# Interface replacements in a minibinder designed against a MarR family regulator

The target, a MarR family winged helix-turn-helix transcriptional regulator from Oscillospiraceae, was represented by this sequence: MNLREQNELICTCICRQTELYCEWAKRSGMSYNTMMTLYALHLEPGITQTAITQGWLLPKQTVNTVVKELQRQGYVRLEVGKDRKEKRIFFTDSGLAYAQERLGPLFALEDRALEAIGAQAAQAVVTGQLAFTAAFEREVHRGT

The starting design was a 77-residue minibinder: GVAELAEAAVELLEEFLEKSEDERFKRLLRRVIRFVEEIGESPEGSNPEIAKQNLEIITEAIREEYEFLQERRRAAQ

A model of the two together, with the target as the first chain:
């Protein structure tokens, strides 16, 4: 198998999947960036705004606007860690329920897609992603 | 079998979880441990030989990441 062709197919799939998330968000009344900010808060309780912006490649101003609105609505609380100057973001109980309501249909759709390819293929996708990401990280940081 | 390999993998990964000081890695590792446990608990969902290969690949990838992060920490001291 040609490594260049394999990498280009991976990239193509990533791009198509991103487009599908954008399409779903639009039909759900959310921008892609808003939806992904909620997703990041769901995946990583205590994440900072900087980590969302950098780790999820989301616009800094959009992340800030979403977090401030969620805080105003009582959906998140901000905490200062012992050695951290930037605040950590956690869902409140009502915020968790809100995120589950807004993202639940997306999670169900994702789960059905994995179910459709079967457990063996789903395990292979997760395994390959973990292994490739670890190797790619080492290659990107080689010599730093 | 698969259950025994998953059990051994969990034991090793929990050791990495205890020893690591990288919070992002630890968060990922907790999710990976749950995934490995599920492979060991759900033999009907996978071909046993492929499941064992996946467990070995995951464990090796995580071990290499752990060692990489530990080396970077020592170099920074």
């Amino acid at each position: 198998m040609n490594l260049r062709e394999q990498n280009e197919l991976i990239c193509t799939c990533i791009c198509r999947q991103t487009e599908l998330y954008c399409e779903w968000a639009k039909r759900s009344g959310m921008s892609y960036n808003t939806m992904m900010t909620l997703y990041a808060l769901h995946l990583e309780p205590g994440i900072t705004q900087t980590a969302i912006t950098q780790g999820w490649l989301l616009p800094k101003q959009t992340v800030n606007t979403v977090v401030k609105e969620l805080q105003r609505q009582g959906y998140v609380r901000l905490e200062v860690g012992k050695d951290r100057k930037e605040k950590r973001i956690f869902f409140t109980d009502s915020g968790l329920a809100y995120a589950q309501e807004r993202l639940g249909p997306l999670f169900a759709l994702e789960d059905r897609a994995l179910e459709a390819i079967g457990a063996q293929a789903a395990q292979a996708v997760v395994t390959g992603q973990l292994a490739f990401t670890a190797a790619f990280e080492r290659e990107v940081h080689r010599g730093t | 079998g698969v259950a025994e390999l998953a059990e051994a993998a969990v034991e090793l990964l929990e050791e990495f979880l205890e020893k690591s000081e990288d919070e992002r890695f630890k968060r990922l590792l907790r999710r990976v441990i749950r995934f490995v446990e599920e492979i060991g608990e759900s033999p009907e969902g996978s071909n046993p030989e492929i499941a064992k290969q996946n467990l070995e690949i995951i464990t090796e990838a995580i071990r290499e990441e752990y060692e990489f992060l530990q080396e970077r920490r020592r170099a920074a001291q």

The site lay mainly along the target's C-terminal helical stretch, running from polar Q120 and Q123, through a largely nonpolar patch at V126, T127, L130 and A131, to E137, R138 and H141. Binder helices 2 and 3 covered this surface, and helix 2 also reached target L43 and E44.

All structures and binding outcomes were computed from a model's assessment of the interface, and none was measured. Each step modified the best design up to that point, termed the parent, and was compared with it.

## Helices 2 and 3 across the site

Step 1 combined F35->A and R72->M and was annotated as strongly affinity-reducing in the prediction. Binder F35 had rested against target Q123 and V126, whereas binder R72 had only grazed target H141 and T144. The variant could not be placed reliably on the target. Losing the aromatic ring was the likelier cause, although the replacements were not separated.

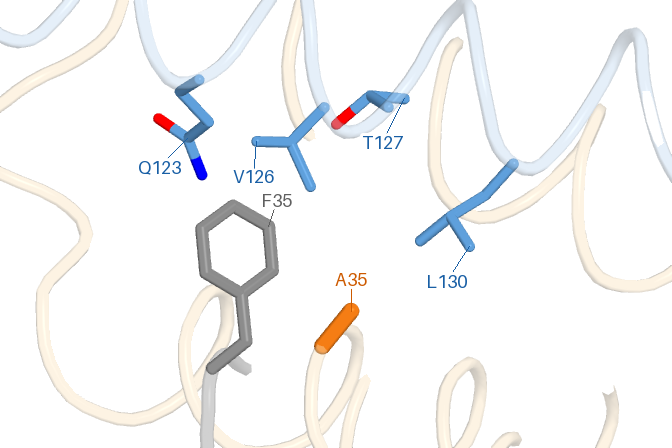
F35->A is shown with target Q123, V126, T127 and L130, with the old side chain in gray, the new one in orange and target residues in blue. Each close-up shows one of several predicted models, with close polar atoms joined by dashes; a bond that most other predictions lack is treated as absent in the text.

When introduced in step 2, E65->N improved predicted binding. The glutamate on helix 3 had placed a negative charge near target E137. The neutral asparagine hydrogen-bonded to target E137 and R138 and packed against A134, apparently turning a repulsion into a favorable polar contact. This variant became the parent.

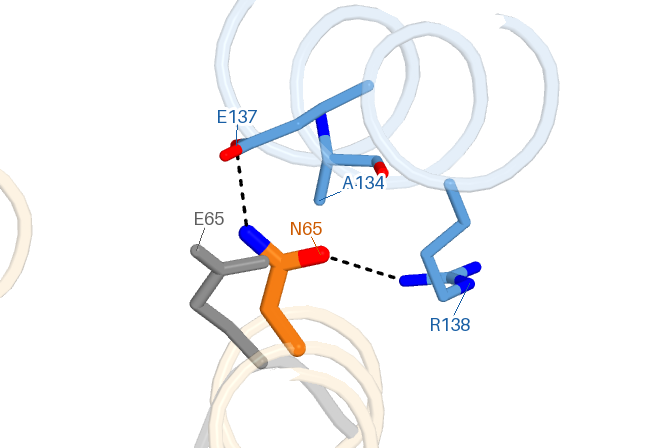
E65->N is shown with target A134, E137 and R138.

After R27->S in step 3, the binder was predicted to hold the target about as tightly as the parent did. The helix 2 arginine had packed against target E44 and formed a salt bridge with it. Serine offered that residue a hydrogen bond instead, which seemed sufficient. The parent was retained.

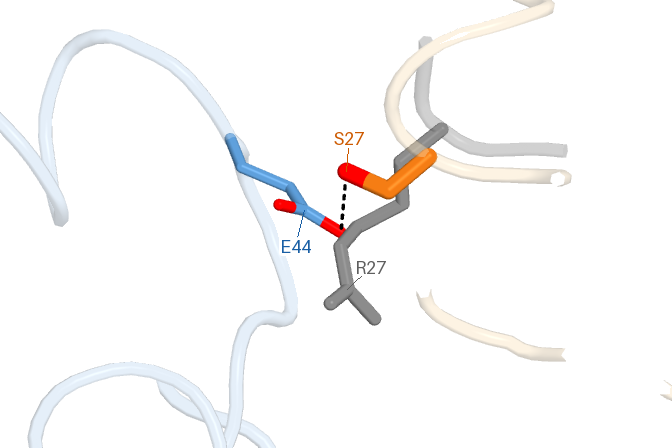
R27->S is shown with target E44.

Step 4 evaluated I58->V, which neither helped nor hurt computed binding. Valine, one carbon smaller, preserved the packing of this helix 3 position against target T127 and L130. The replacement was not carried forward.

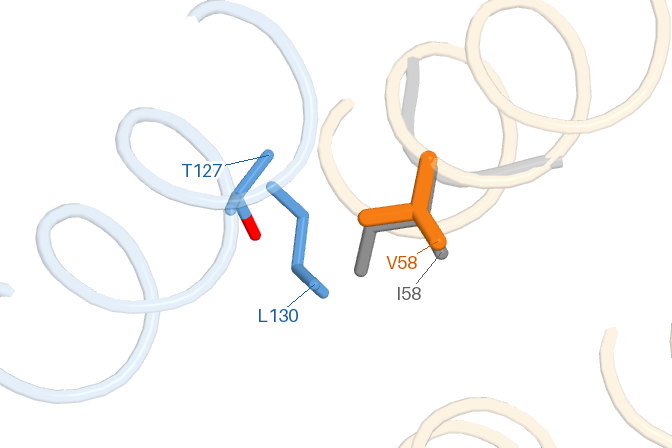
I58->V is shown with target T127 and L130.

Predicted binding after I50->A and A51->S in step 5 was stronger. Early in helix 3, I50 had packed against target Q120, while the smaller alanine only brushed Q120 and Q123. Serine at binder position 51 converted a marginal contact with target Q123 into a hydrogen bond. Either reduced bulk or the added hydroxyl could have contributed, and both replacements entered the parent.

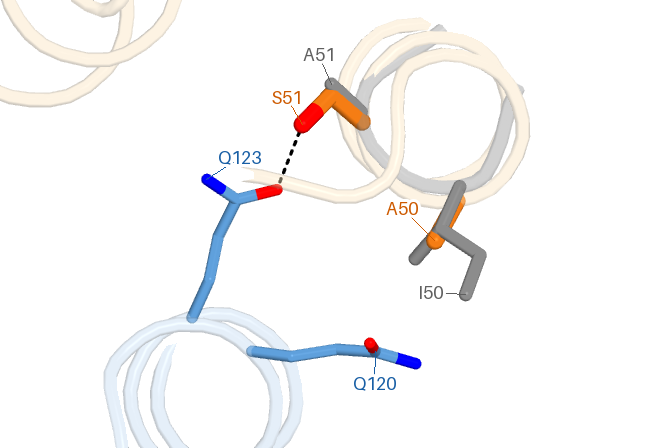
I50->A and A51->S are shown with target Q120 and Q123.

In step 6, calculations indicated that R31->I disfavored complex formation. The helix 2 arginine had packed against target L43 and hydrogen-bonded to its backbone. Isoleucine, shorter and lacking a side-chain donor, made no lasting contact. Packing of binder I58 on target T127 and of binder R72 on target H141 also disappeared. The parent kept R31.

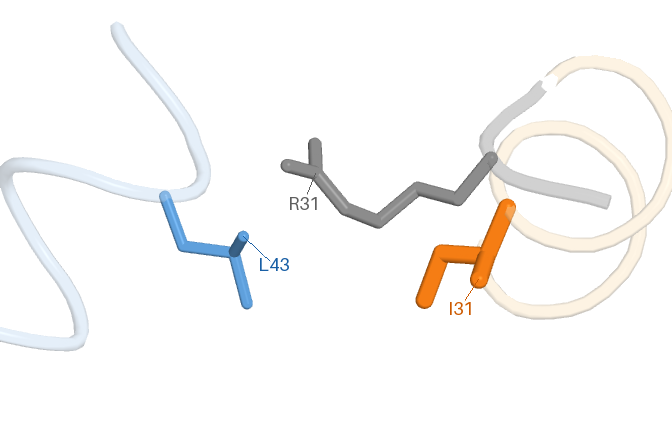
R31->I is shown with target L43.

The computed annotation for R24->P in step 7 was affinity-reducing, and the variant was dropped. Arginine had only skimmed target Q54 and G55, and proline made no persistent contact. So small a change in contacts explained little, but proline, which lacks a backbone amide hydrogen, may have disturbed helix 2.

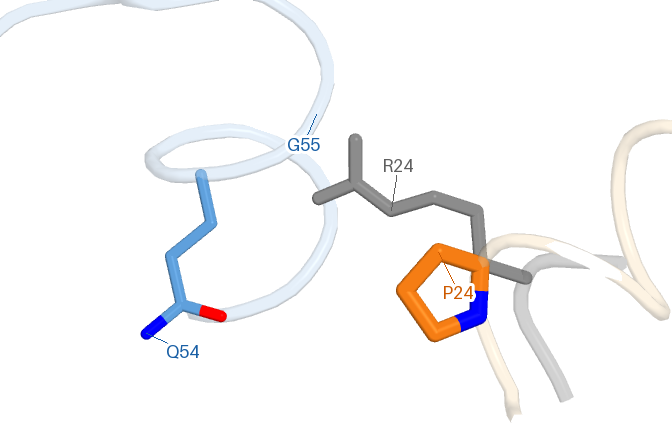
R24->P is shown with target Q54 and G55.

Introduced in step 8, S51->P impaired modelled binding. The serine's hydrogen bond to target Q123 gave way to a glancing contact. Both the missing hydroxyl and proline's constraint on the helix 3 backbone were plausible causes, so the value of that bond alone remained unresolved. Serine stayed.

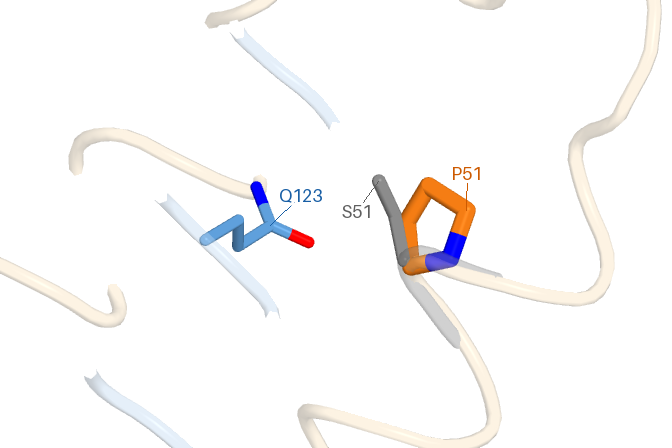
S51->P is shown with target Q123.

After A61->L in step 9, the binder was expected to hold the target far more loosely than the parent did. Alanine on helix 3 had sat directly against target A131, and the leucine variant yielded no dependable bound arrangement. The helices probably approached too closely there to admit a larger side chain. Alanine was kept.

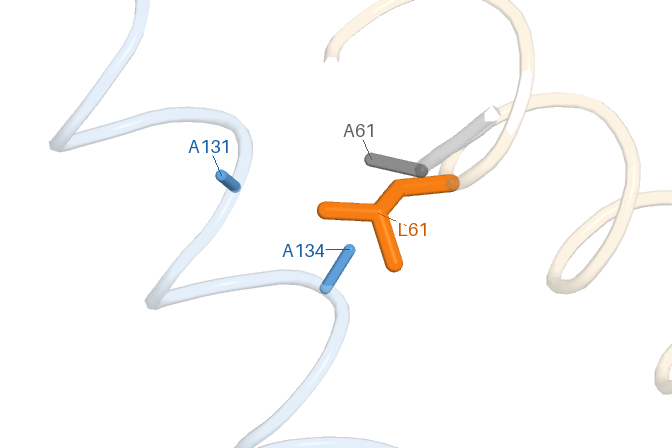
A61->L is shown with target A131 and A134.

## The flanks of the site and the face of helix 3

Binding was evaluated in step 10 for R31->G, which hurt it in the prediction. Glycine, having no side chain, gave up the packing and hydrogen bond to target L43. Binder A61 gained a backbone hydrogen bond to target R138, but binder N65 lost its bond to that residue, and binder I58 and R72 stopped packing on target T127 and H141, respectively. As with isoleucine, the distant losses suggested that R31 helped to seat the whole binder. The parent stood.

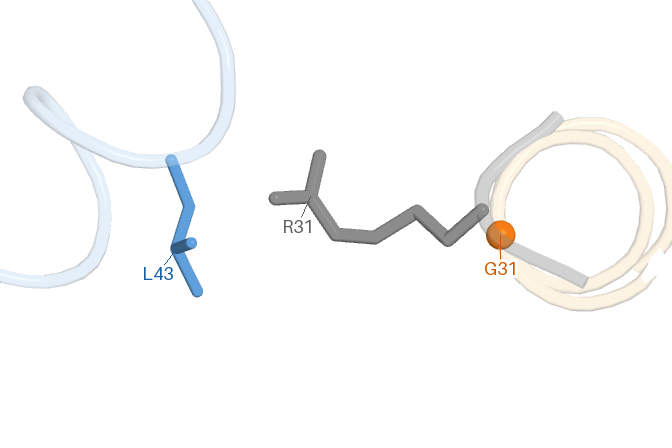
R31->G is shown with target L43.

Computed binding after I58->D and F68->T in step 11 was far weaker, and neither was kept. Binder I58 had packed against target T127 and L130, and binder F68 against target R138 and H141. No trustworthy complex emerged. A carboxylate on the nonpolar patch, the loss of a broad aromatic surface, or both could have been responsible.

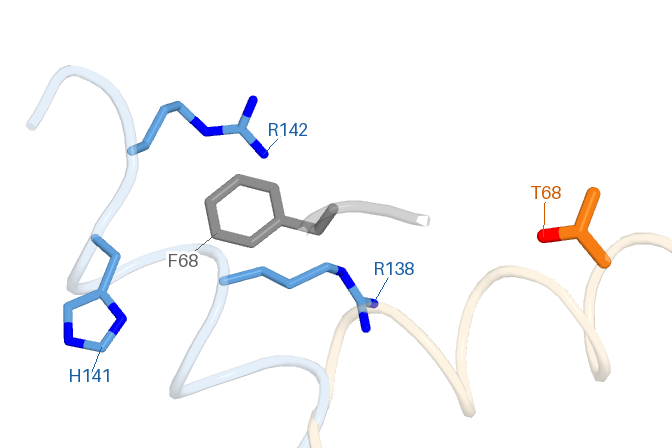
F68->T is shown with target R138, H141 and R142, with the variant superimposed on the earlier design's pose.

Calculations for step 12 indicated that R24->Y was neutral toward complex formation, leaving the parent unchanged. Tyrosine lost the arginine's faint contacts with target Q54 and G55 and found no stable partner. Those contacts thus appeared dispensable, supporting a backbone explanation for the earlier proline result at this position.

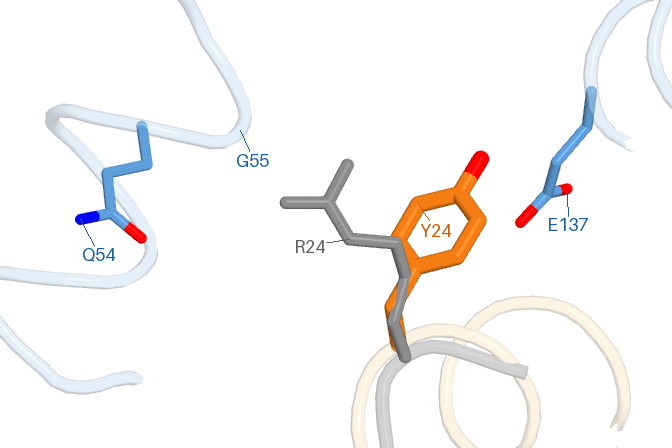
R24->Y is shown with target Q54, G55 and E137.

Step 13 paired R31->F with R72->H, and its predicted effect was affinity-reducing. Phenylalanine still packed against target L43 but could not hydrogen-bond to its backbone. In this parent, binder R72 packed against target H141 and hydrogen-bonded to T144, both of which the shorter histidine scarcely reached. Elsewhere, binder F35 gained packing on target T127 and L130, binder I58 shifted from target T127 to A131, and binder N65 lost its bond to target E137. The added packing apparently did not offset the polar losses, though neither replacement could be singled out. Both were discarded.

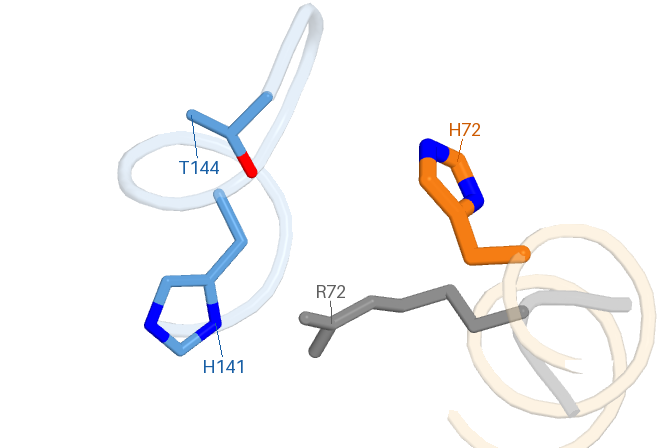
R72->H is shown with target H141 and T144.

When introduced together in step 14, N54->D and N65->Q had no appreciable effect on predicted binding. On helix 3, aspartate maintained the hydrogen bond to target Q123 and the packing on T127. Glutamine kept the bonds to target E137 and R138 and the packing on A134, though not that on R138. Binder I58 and E64 lost packing on target L130 and R138, respectively. The conserved hydrogen bonds may have explained the tolerance, and the parent was retained.

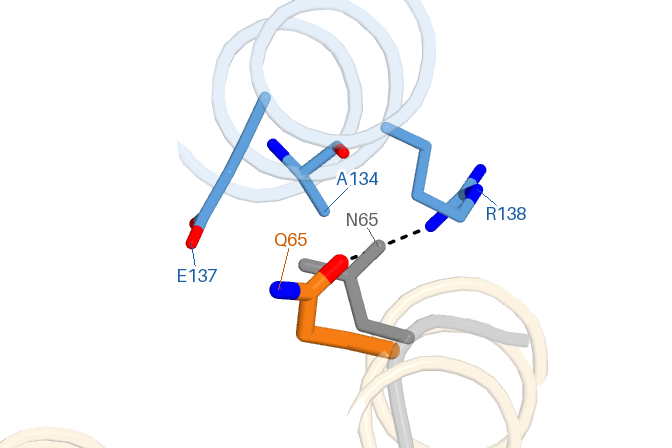
N65->Q is shown with target A134, E137 and R138.

After N54->Y and R72->T in step 15, the modelled hold on the target was far looser than the parent's. Binder N54 had engaged target Q123 and T127, and binder R72 had reached target H141 and T144, but the variant's placement was too uncertain to assign contacts. Tyrosine may have crowded a compact polar position, while threonine was probably too short to substitute for arginine. The pair was set aside.

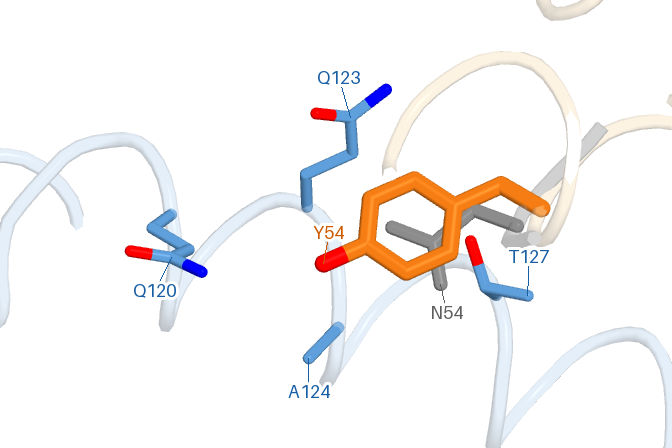
N54->Y is shown with target Q120, Q123, A124 and T127.

## The connecting loop and the ends of the interface

Step 16 evaluated S46->V, which helped predicted binding. Serine, in the loop between helices 2 and 3, had made no consistent target contact. Valine packed against target A119 and Q120, and neighboring binder N47 gained a backbone hydrogen bond to target Q120, although binder I58 lost its packing on target L130. The small nonpolar side chain seemed to anchor the loop, and this variant became the parent.

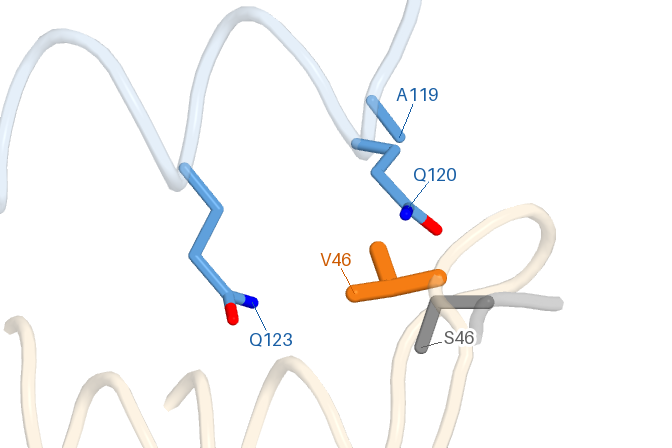
S46->V is shown with target A119, Q120 and Q123.

Modelled binding after R72->L in step 17 was weaker. The arginine late in helix 3 had hydrogen-bonded to target T144, which leucine merely grazed. Made alone, this replacement suggested that a long hydrogen-bond donor was useful even at the edge of the site. Arginine was kept.

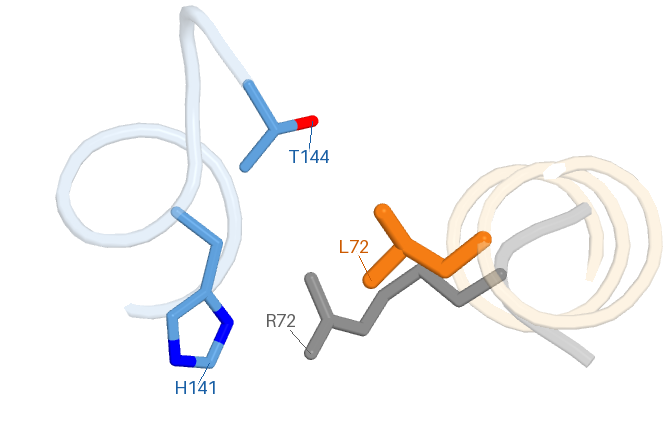
R72->L is shown with target H141 and T144.

In step 18, calculations indicated that I39->V left complex formation about as favorable as before. Like isoleucine, valine packed from helix 2 against target Q123, so the extra carbon seemed unnecessary. Binder I58 regained packing on target L130, while binder E64 lost packing on target R138. The parent was unchanged.

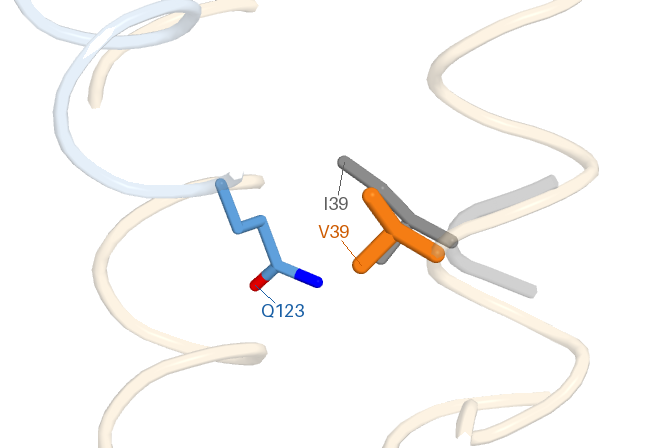
I39->V is shown with target Q123.

Step 19 combined L28->E and N47->F, and its computed annotation was strongly affinity-reducing. L28 on helix 2 had lightly touched target L130, whereas glutamate made no sustained contact. In the loop, phenylalanine packed against target Q120, but the backbone hydrogen bond was gone and binder V46 no longer packed on target A119 or Q120. Binder A50 and N54 gained packing on target Q120 and Q123, respectively, and binder I58 moved from target T127 to L130. A dislodged loop, a charge in nonpolar surroundings, or both may have caused the decline. Neither replacement was adopted.

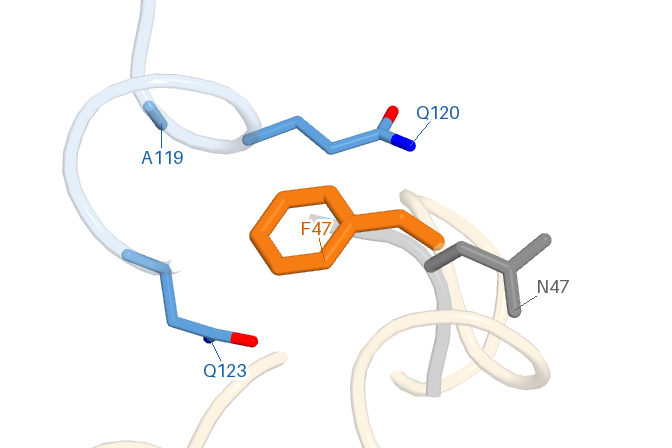
N47->F is shown with target A119, Q120 and Q123.

## The interface as a whole

The best design came from step 16 and carried S46->V, I50->A, A51->S and E65->N. It was predicted to bind far better than the starting design, and its interface was modelled with confidence.

Its sequence was: GVAELAEAAVELLEEFLEKSEDERFKRLLRRVIRFVEEIGESPEGVNPEASKQNLEIITEAIRENYEFLQERRRAAQ

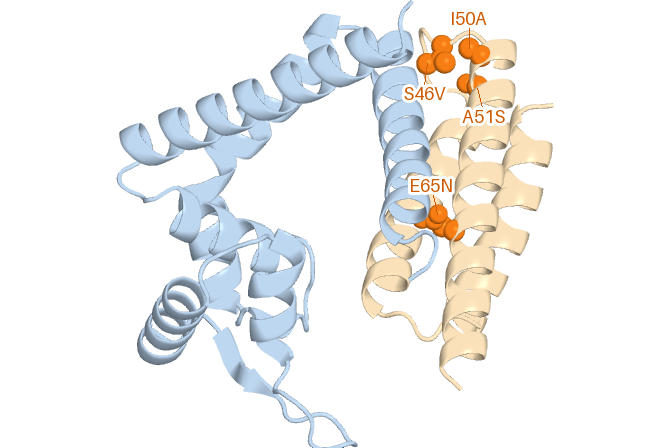
The final complex is shown with the target in pale blue, the binder in pale orange and the side chains that differ from the start as orange spheres.

The predictions favored a closely fitted, mostly nonpolar center, with binder V32, F35, I39, I57, I58 and a small A61 covering the target helix from Q123 to A131. Valine was tolerated at binder position 39 or 58. Toward target A119, Q120 and Q123, they favored a small hydrophobic residue at binder position 46, a backbone hydrogen bond from 47, alanine and serine together at 50 and 51, and a compact hydrogen-bonding residue at 54. Opposite target E137 and R138, a neutral amide suited binder position 65, alongside binder E64 and F68. Arginine was preferred at binder positions 31 and 72, where it reached the backbone of target L43 and target T144, respectively, whereas binder position 27 accepted serine and 24 accepted tyrosine.

The predictions disfavored a negative charge facing target E137, bulk at binder position 61, proline at 24 or 51, and removal of the hydrogen-bond donors at 31 and 72. With less certainty, because these replacements were only made in pairs, they also argued against acidic residues at binder positions 28 and 58, large aromatics at 47 and 54, and loss of the aromatic rings at 35 and 68.